# A helical minibinder against phosphoglycerate mutase

The binder covered a patch of short helices and adjoining loops on phosphoglycerate mutase from Hyphomicrobiales, where exposed hydrophobic side chains lay among charged ones. All structures and outcomes were computational: effects on binding were estimated from modelled complexes, not measured.

Target sequence: MHRTNVSLSDSAVPTVIYLLRHGETVWNTLGRFQGQKDSPLTRCGIEQADFVAALLHAEIEGDAQAFEMQVSPLGRTCETADRVQRVLPLARREDARLMEVSVGSWDGLTMFEIDNEFPGKLDGSDAFDWYFRSPDGESFDAACARAKSWLADIKGPTVAISHGLFGRLVRGVYAGLSRREMLELPVPQDGFYRLCDGTFSLVSGSPARVPSLQTQ

Starting binder, 67 residues: MSRRLEERLREAWKVYRKRKRRLWDEYEAGEIELDEDLAKELDPENQPEVFKEFAKAKMASSDDDDE

Co-folded model of the target and the binder:
């Protein structure tokens, strides 16, 4: 073999991002807005974390050494990462850019508390748009800028553990979606997304007949 | 307040009450661990004043129309 292009074929391996949402939390179950404040995983949330950890293991087990795990520093994402790391001992670090969108003073409030304290603020909107109506929360543009910044720093195969709304923005920015398209994306807790080549796809096991917990 | 929002708030209130009871049962059974503040929220004997006023205002309006 006089000349080989081994380095070119090796360098052509596409960068893959696996994007996970944390397991169900007490505030998810109660319908409380949850930004950068925390509540613990429920029993269902721990089971979800274990389930997606097994799915991820099956997805990358042959290439696990190439992956770095990046985790939002919030407790619920760290709890989920702990479950993943039990079956996939990946190199792990925190990145604050993976935190959920801040909802400011609405953090921890139910719809009733928000309607009581901010009359009319929930009128005439799609449910997902509500998270950007907080008077002191993070703007859509600022949150998208965080997602772009994080994506721009990806250098190799990555497992990222983040949140529902922010995970929509990461997928949307990655695939070039409009604001409306982003905010309509699903946010499963019993599956995760594979991002590669400018698009994304769901990785899931057997579709369970899951109760309607598909709101934010 | 729009009719659509009022209906969603009423439904969300019913779901909240039901799920609070379920989470409390899980906590008492030792199936989840909660800090003191969250356990107080879930305690069926602890109902915050704002929820009392919301329930009174929203349910009274509904009951008046239905009765």
């Amino acid at each position: 073999m006089h000349r080989t292009n081994v380095s070119l074929s090796d360098s052509a391996v596409p960068t893959v991002i696996y994007l996970l949402r944390h397991g169900e939390t007490v505030w998810n179950t109660l319908g409380r807005f949850q930004g950068q404040k925390d509540s613990p995983l429920t029993r269902c949330g721990i089971e979800q974390a274990d389930f997606v950890a097994a799915l991820l293991h099956a997805e990358i087990e042959g290439d696990a050494q190439a992956f770095e795990m990046q985790v939002s520093p919030l407790g619920r994402t760290c709890e989920t990462a702990d479950r993943v790391q039990r079956v996939l001992p990946l190199a792990r670090r925190e990145d604050a850019r993976l935190m959920e969108v801040s909802v400011g003073s609405w953090d921890g409030l139910t719809m009733f508390e928000i309607d009581n304290e901010f009359p009319g603020k929930l009128d005439g909107s799609d449910a997902f748009d509500w998270y950007f109506r907080s008077p002191d929360g993070e703007s859509f543009d600022a949150a998208c800028a965080r997602a772009k910044s994080w994506l721009a720093d990806i250098k190799g195969p990555t497992v990222a553990i983040s949140h529902g709304l922010f995970g929509r923005l990461v997928r949307g920015v990655y695939a070039g979606l409009s604001r409306r398209e982003m905010l309509e994306l699903p946010v499963p807790q019993d599956g995760f997304y594979r991002l590669c080549d400018g698009t994304f796809s769901l990785v899931s096991g057997s579709p369970a007949r899951v109760p309607s917990l598909q709101t934010q | 307040m729009s009719r659509r929002l009022e209906e969603r708030l009423r439904e969300a209130w019913k779901v909240y009450r039901k799920r609070k009871r379920r989470l409390w049962d899980e906590y008492e059974a030792g199936e989840i661990e909660l800090d003191e503040d969250l356990a107080k929220e879930l305690d069926p004997e602890n109902q915050p004043e704002v929820f009392k006023e919301f329930a009174k205002a929203k349910m009274a309006s509904s009951d008046d129309d239905d009765e």

At the outset, the binder's first and third helices met around target Phe112. The first helix ran on past target Thr29 and Leu30, and the following loop and second helix reached target Pro40, Thr42 and Arg43. Every mutation below was in the binder.

## Around target Phe112

The first variant changed Leu9 to Trp and Phe54 to Ile, and predicted affinity fell. Leu9, in the first helix, had rested against target Met111, Phe112 and Asp115, while Phe54, in the third, also met Phe112. No reliable complex emerged, so crowding by the indole and loss of the phenyl ring were both possible causes. The starting design was kept.

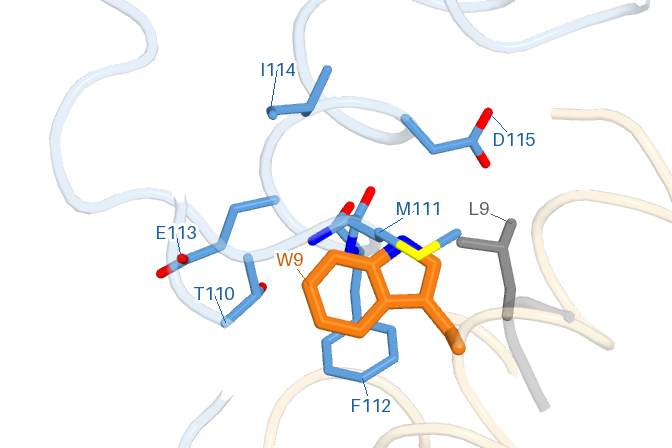
Leu9 to Trp, overlaid on the earlier pose near target Met111, Phe112 and Asp115, with the old side chain gray, the new one orange and target residues blue. The close-ups each come from a single predicted structure, whose polar contacts are dashed; the discussion ignores those that don't recur across predictions.

With Ala12 to Phe and Lys20 to Ala, both in the first helix, predicted affinity rose sharply. Ala12 had reached only target Phe112, whereas the new ring covered Thr110 too, plausibly burying more nonpolar surface. Ala20 only grazed target Leu30, where the lysine had packed. The binder also shifted, gaining contacts with target Thr42 and Glu113 and giving up Leu122, Asp123 and Trp130. Both mutations were carried forward in the best design so far.

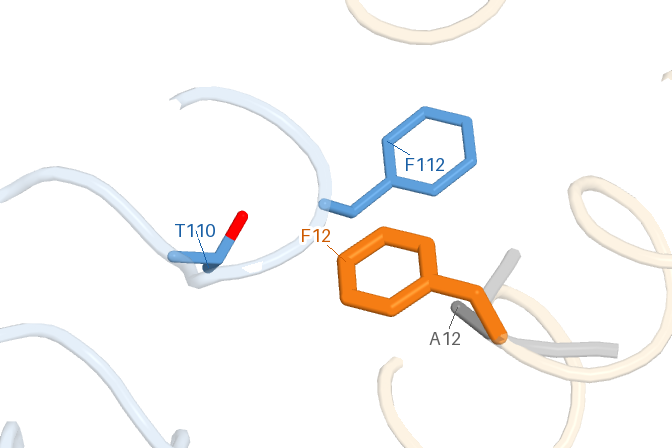
Ala12 to Phe beside target Thr110 and Phe112, with the old binder overlaid on the new pose.

## The surface from target Val26 to Arg43, and the Asn116 edge

Changing Leu23 to Val and Lys58 to Val lowered predicted affinity. Leu23, in the first helix, had nestled among target Val26, Thr29, Leu30 and Thr42; the shorter valine kept only the threonines. In the third helix, Val58 retained neither the lysine's packing on target Phe112 nor its hydrogen bond to Asn116. The pose moved, and binder Arg19 lost its hydrogen bond to the target backbone at Thr29.

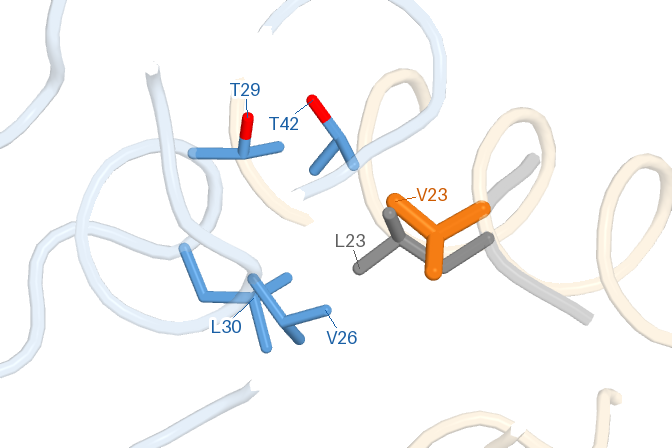
Leu23 to Val among target Val26, Thr29, Leu30 and Thr42.

Predicted affinity dropped steeply for Glu26 to Leu with Leu42 to Phe. The first-helix glutamate had hydrogen-bonded to the backbone of target Arg43, which a leucine side chain cannot do. Leu42, in the second helix, had lain against target Leu30, where a ring may have been too bulky. The variant could not be placed with confidence.

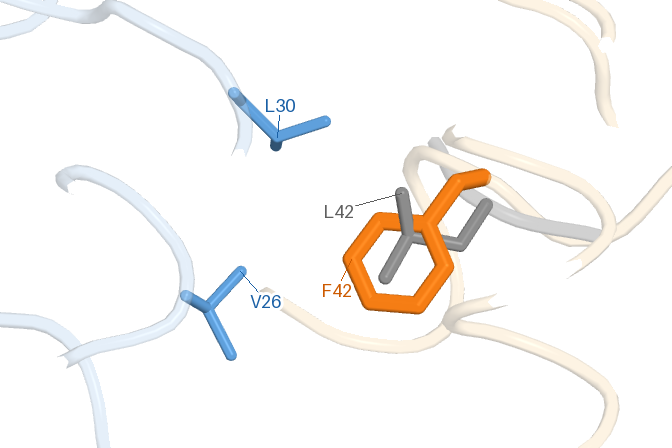
Leu42 to Phe near target Val26 and Leu30, overlaid on the earlier pose.

Glu26 to Leu was next paired with Leu34 to Asn, and predicted affinity again fell far, leaving no dependable pose. Leu34, in the loop, had only brushed target Val26 and Pro40. The shared mutation cast suspicion on the missing glutamate hydrogen bond, though it was never tested alone.

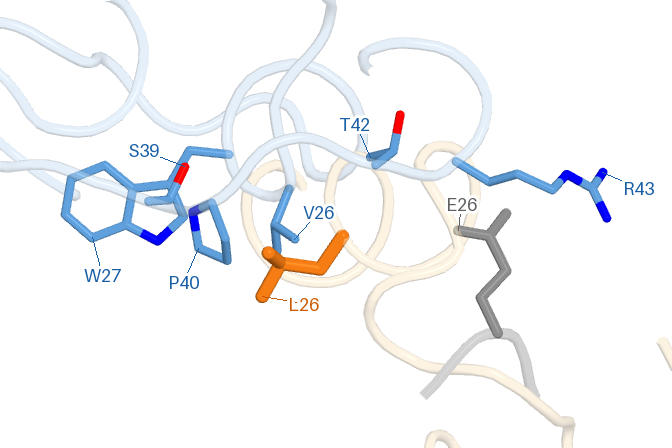
Glu26 to Leu near target Thr42 and Arg43, overlaid on the earlier pose.

Two first-helix mutations, Arg19 to Leu and Arg22 to Lys, brought a fall in predicted affinity. Leu19 still lay against target Thr29 but could not donate the arginine's hydrogen bond to its backbone. Lys22 did not maintain the salt bridge from Arg22 to target Glu24. Either polar loss could have been responsible.

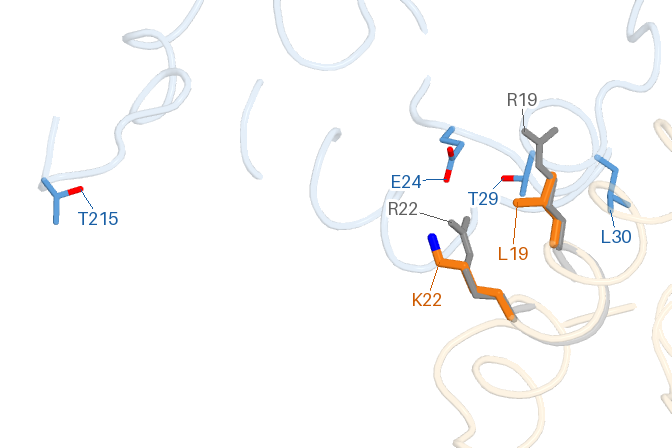
Arg19 to Leu and Arg22 to Lys, with target Glu24, Thr29 and Leu30.

For Ala57 to Gly with Lys58 to Ser, predicted affinity fell heavily, and no convincing complex formed. Ala57 had scarcely reached target Asn116, but glycine may have loosened the third helix. Serine, like valine earlier, was probably too short to bridge target Phe112 and Asn116 as the lysine had.

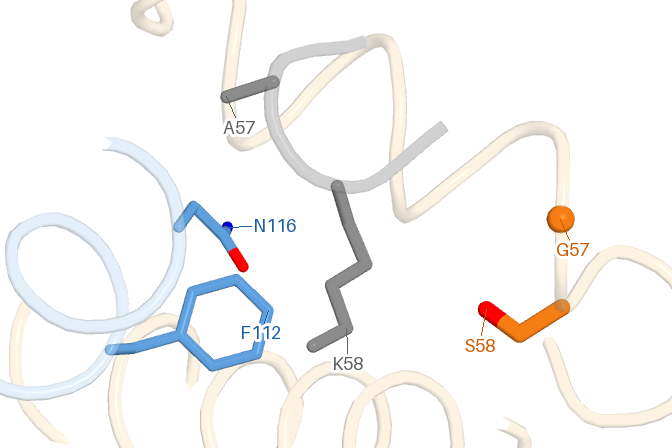
Lys58 to Ser and Ala57 to Gly near target Phe112 and Asn116, overlaid on the earlier pose.

## The first helix and the loop beyond it

Reverting Phe12 to Ala alongside Arg19 to Leu sent predicted affinity sharply down, with no trustworthy pose. This removed both the ring over target Thr110 and Phe112 and the hydrogen bond to Thr29. Leu19 had been compatible with a defined complex earlier, so the larger fall suggested that the ring mattered.

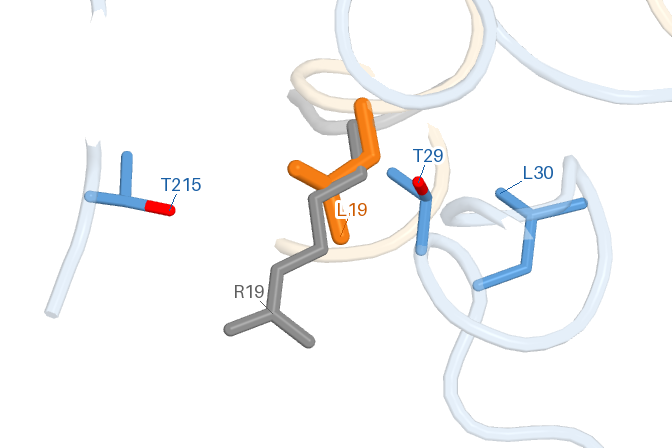
Arg19 to Leu beside target Thr29 and Leu30.

A large fall in predicted affinity followed Leu23 to Asn with Glu26 to Tyr. Asparagine offered a polar amide where leucine had met target Val26 and Leu30, and tyrosine replaced the carboxylate that bonded to the target backbone at Arg43. Both seemed poor matches, but the pose was too uncertain to show it.

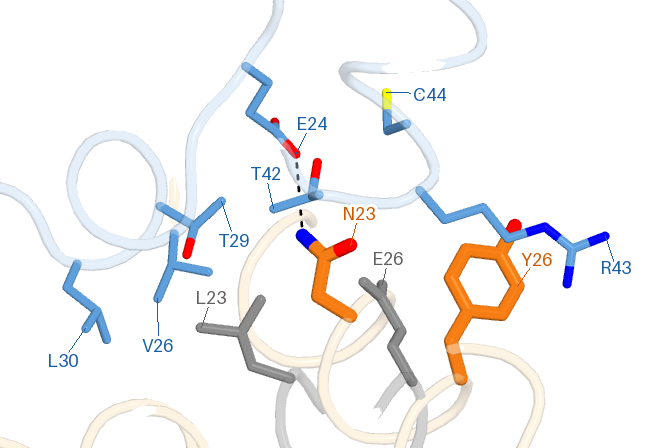
Leu23 to Asn and Glu26 to Tyr, with target Val26, Leu30, Thr42 and Arg43.

Predicted affinity rose with Glu31 to Trp and Pro48 to Ala. In the loop, Glu31 had packed against target Arg43 and formed a salt bridge with it; tryptophan kept the packing without the charge, and an indole can pair well with arginine. Position 48 had no steady target contact before or after, although removing proline may have steadied the third helix. The pair joined the best design so far, their contributions unseparated.

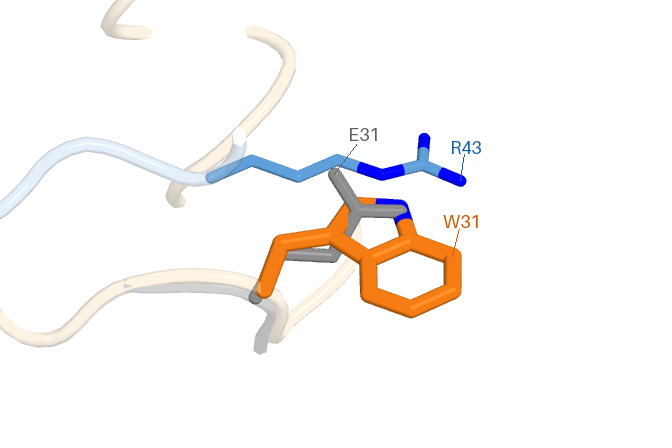
Glu31 to Trp beside target Arg43.

When Arg19 to Glu was combined with Arg22 to Lys, predicted affinity fell steeply and no reliable pose remained. Arg22 had by then been only grazing target Thr29. Position 19 was the likelier cause, since a carboxylate cannot replace arginine as a hydrogen-bond donor to that residue's backbone.

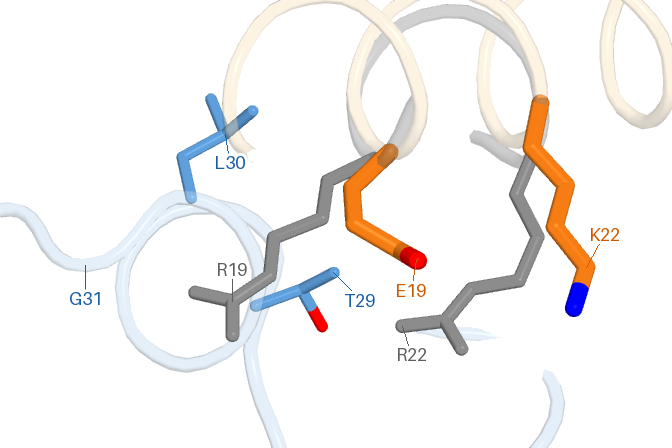
Arg19 to Glu and Arg22 to Lys near target Thr29 and Leu30, overlaid on the earlier pose.

## Target Pro40, Leu30 and Phe112

Phe12 to Ser with Leu38 to Phe cut predicted affinity severely. Serine was presumably too small to cover target Thr110 and Phe112, and a ring in the second helix may have crowded target Pro40, where Leu38 had rested. No credible complex was available to distinguish these effects.

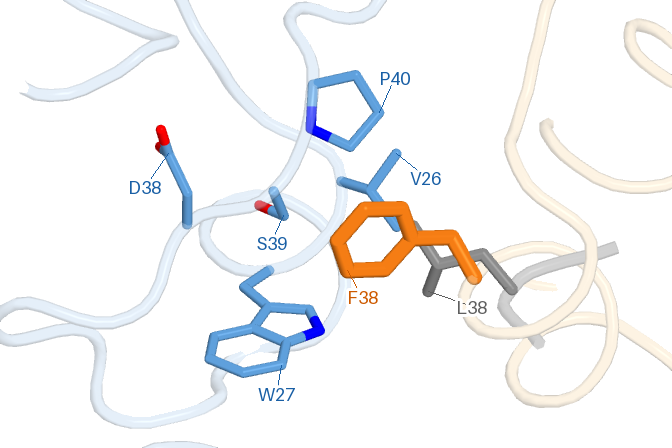
Leu38 to Phe near target Val26 and Pro40.

Predicted affinity also fell a long way for Leu38 to Val with Phe54 to Glu. Val38 left target Pro40 and merely brushed Val26. Glu54 still met target Phe112, but set a negative charge near Glu113, against which the ring had packed, so repulsion probably contributed. The binder shifted: Leu9 gained target Met111, but Phe12 left target Phe112, Arg8 lost its salt bridge to target Asp115, and Tyr16 its hydrogen bond to target Arg32.

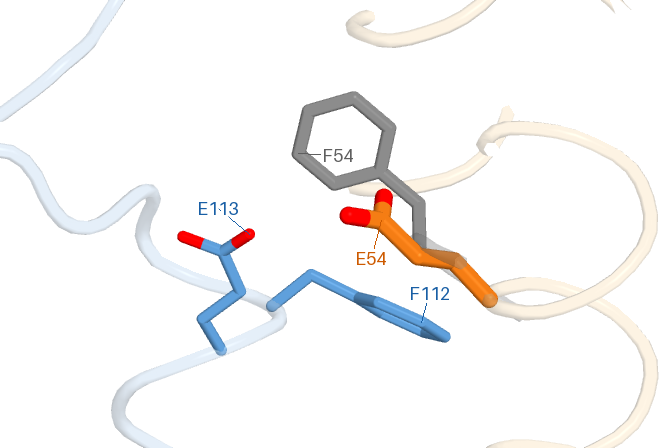
Phe54 to Glu beside target Phe112 and Glu113, with the old binder overlaid on the new pose.

The variant carrying Phe12 to Thr and Arg22 to Thr lost much predicted affinity and had no well-defined pose. Because Arg22 had made only glancing contact with target Thr29, removing the ring from target Thr110 and Phe112 seemed the stronger explanation, although two threonines could also have weakened the helix.

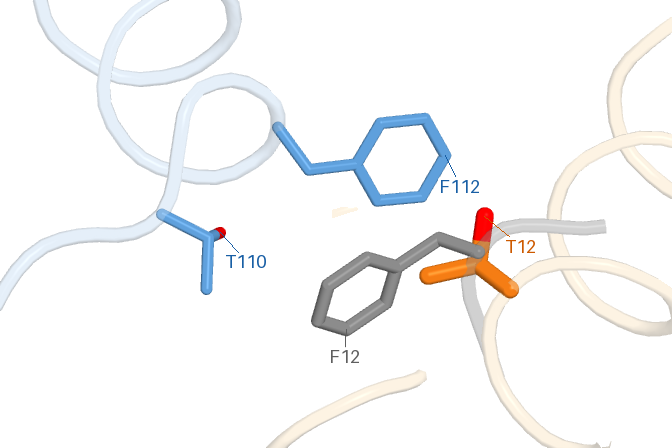
Phe12 to Thr beside target Thr110 and Phe112.

With Ala20 to Asp and Ser61 to Glu, predicted affinity plunged, and the binder could not be reliably placed. The old residues had only skimmed target Leu30 and Asn116, respectively, so lost contacts explained little. Charge beside that leucine, or near the acidic residues around Asn116, may have been unfavorable.

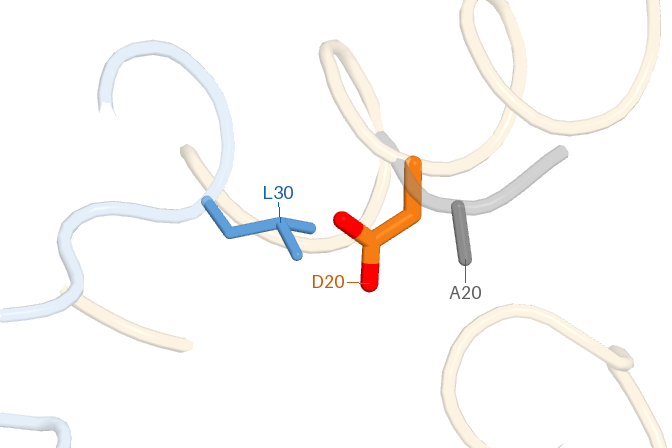
Ala20 to Asp beside target Leu30.

Phe12 to Trp together with Glu33 to Asp reduced predicted affinity. The indole still covered target Thr110 and Phe112, and loop position 33 still grazed target Pro40. However, binder Phe54 moved from target Phe112 to Thr110, and Tyr16 lost its hydrogen bond to target Arg32, suggesting that the larger ring disturbed its neighbors.

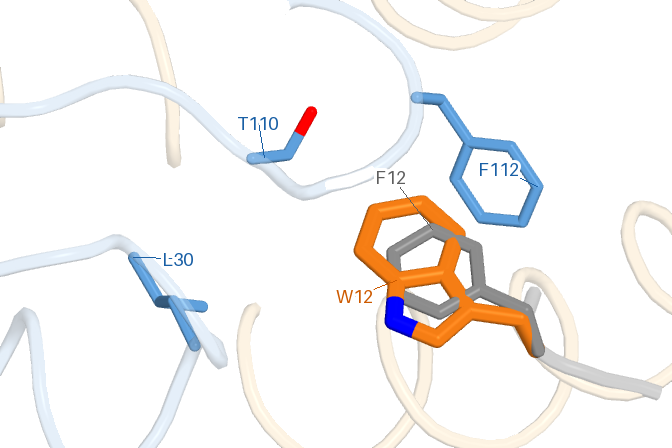
Phe12 to Trp near target Leu30, Thr110 and Phe112, with the old binder overlaid on the new pose.

## What the surface favors

The best design overall carried Ala12 to Phe, Lys20 to Ala, Glu31 to Trp and Pro48 to Ala. Its interface was confidently modelled, and its predicted affinity was far above the starting design's.

Final binder: MSRRLEERLREFWKVYRKRARRLWDEYEAGWIELDEDLAKELDPENQAEVFKEFAKAKMASSDDDDE

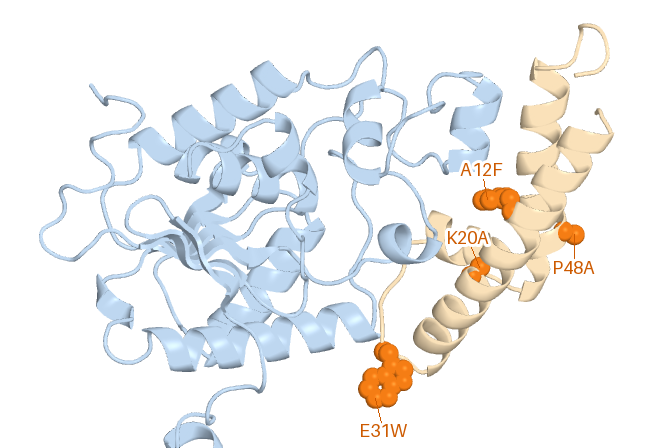
The final complex, with the target pale blue, the binder pale orange and side chains that differ from the start as orange spheres.

Mutations always came in pairs, so single-position preferences remain inferences. The predictions favored surrounding target Phe112 with binder Leu9, Phe12, Phe54 and the long side chain of Lys58, which also hydrogen-bonded to target Asn116. Across target Val26, Leu30 and Pro40, they favored leucines at binder positions 23, 38 and 42, with alanine tolerated at 20 and tryptophan at 31 against target Arg43.

Binder Arg19 and Glu26 supplied hydrogen bonds to the target backbone, while Arg8 paired with target Asp115, and Tyr16 and Glu41 with target Arg32. The predictions argued against removing those backbone bonds, shrinking or enlarging Phe12, resizing the interface leucines, shortening Lys58, or placing acidic side chains beside target Leu30 or Glu113.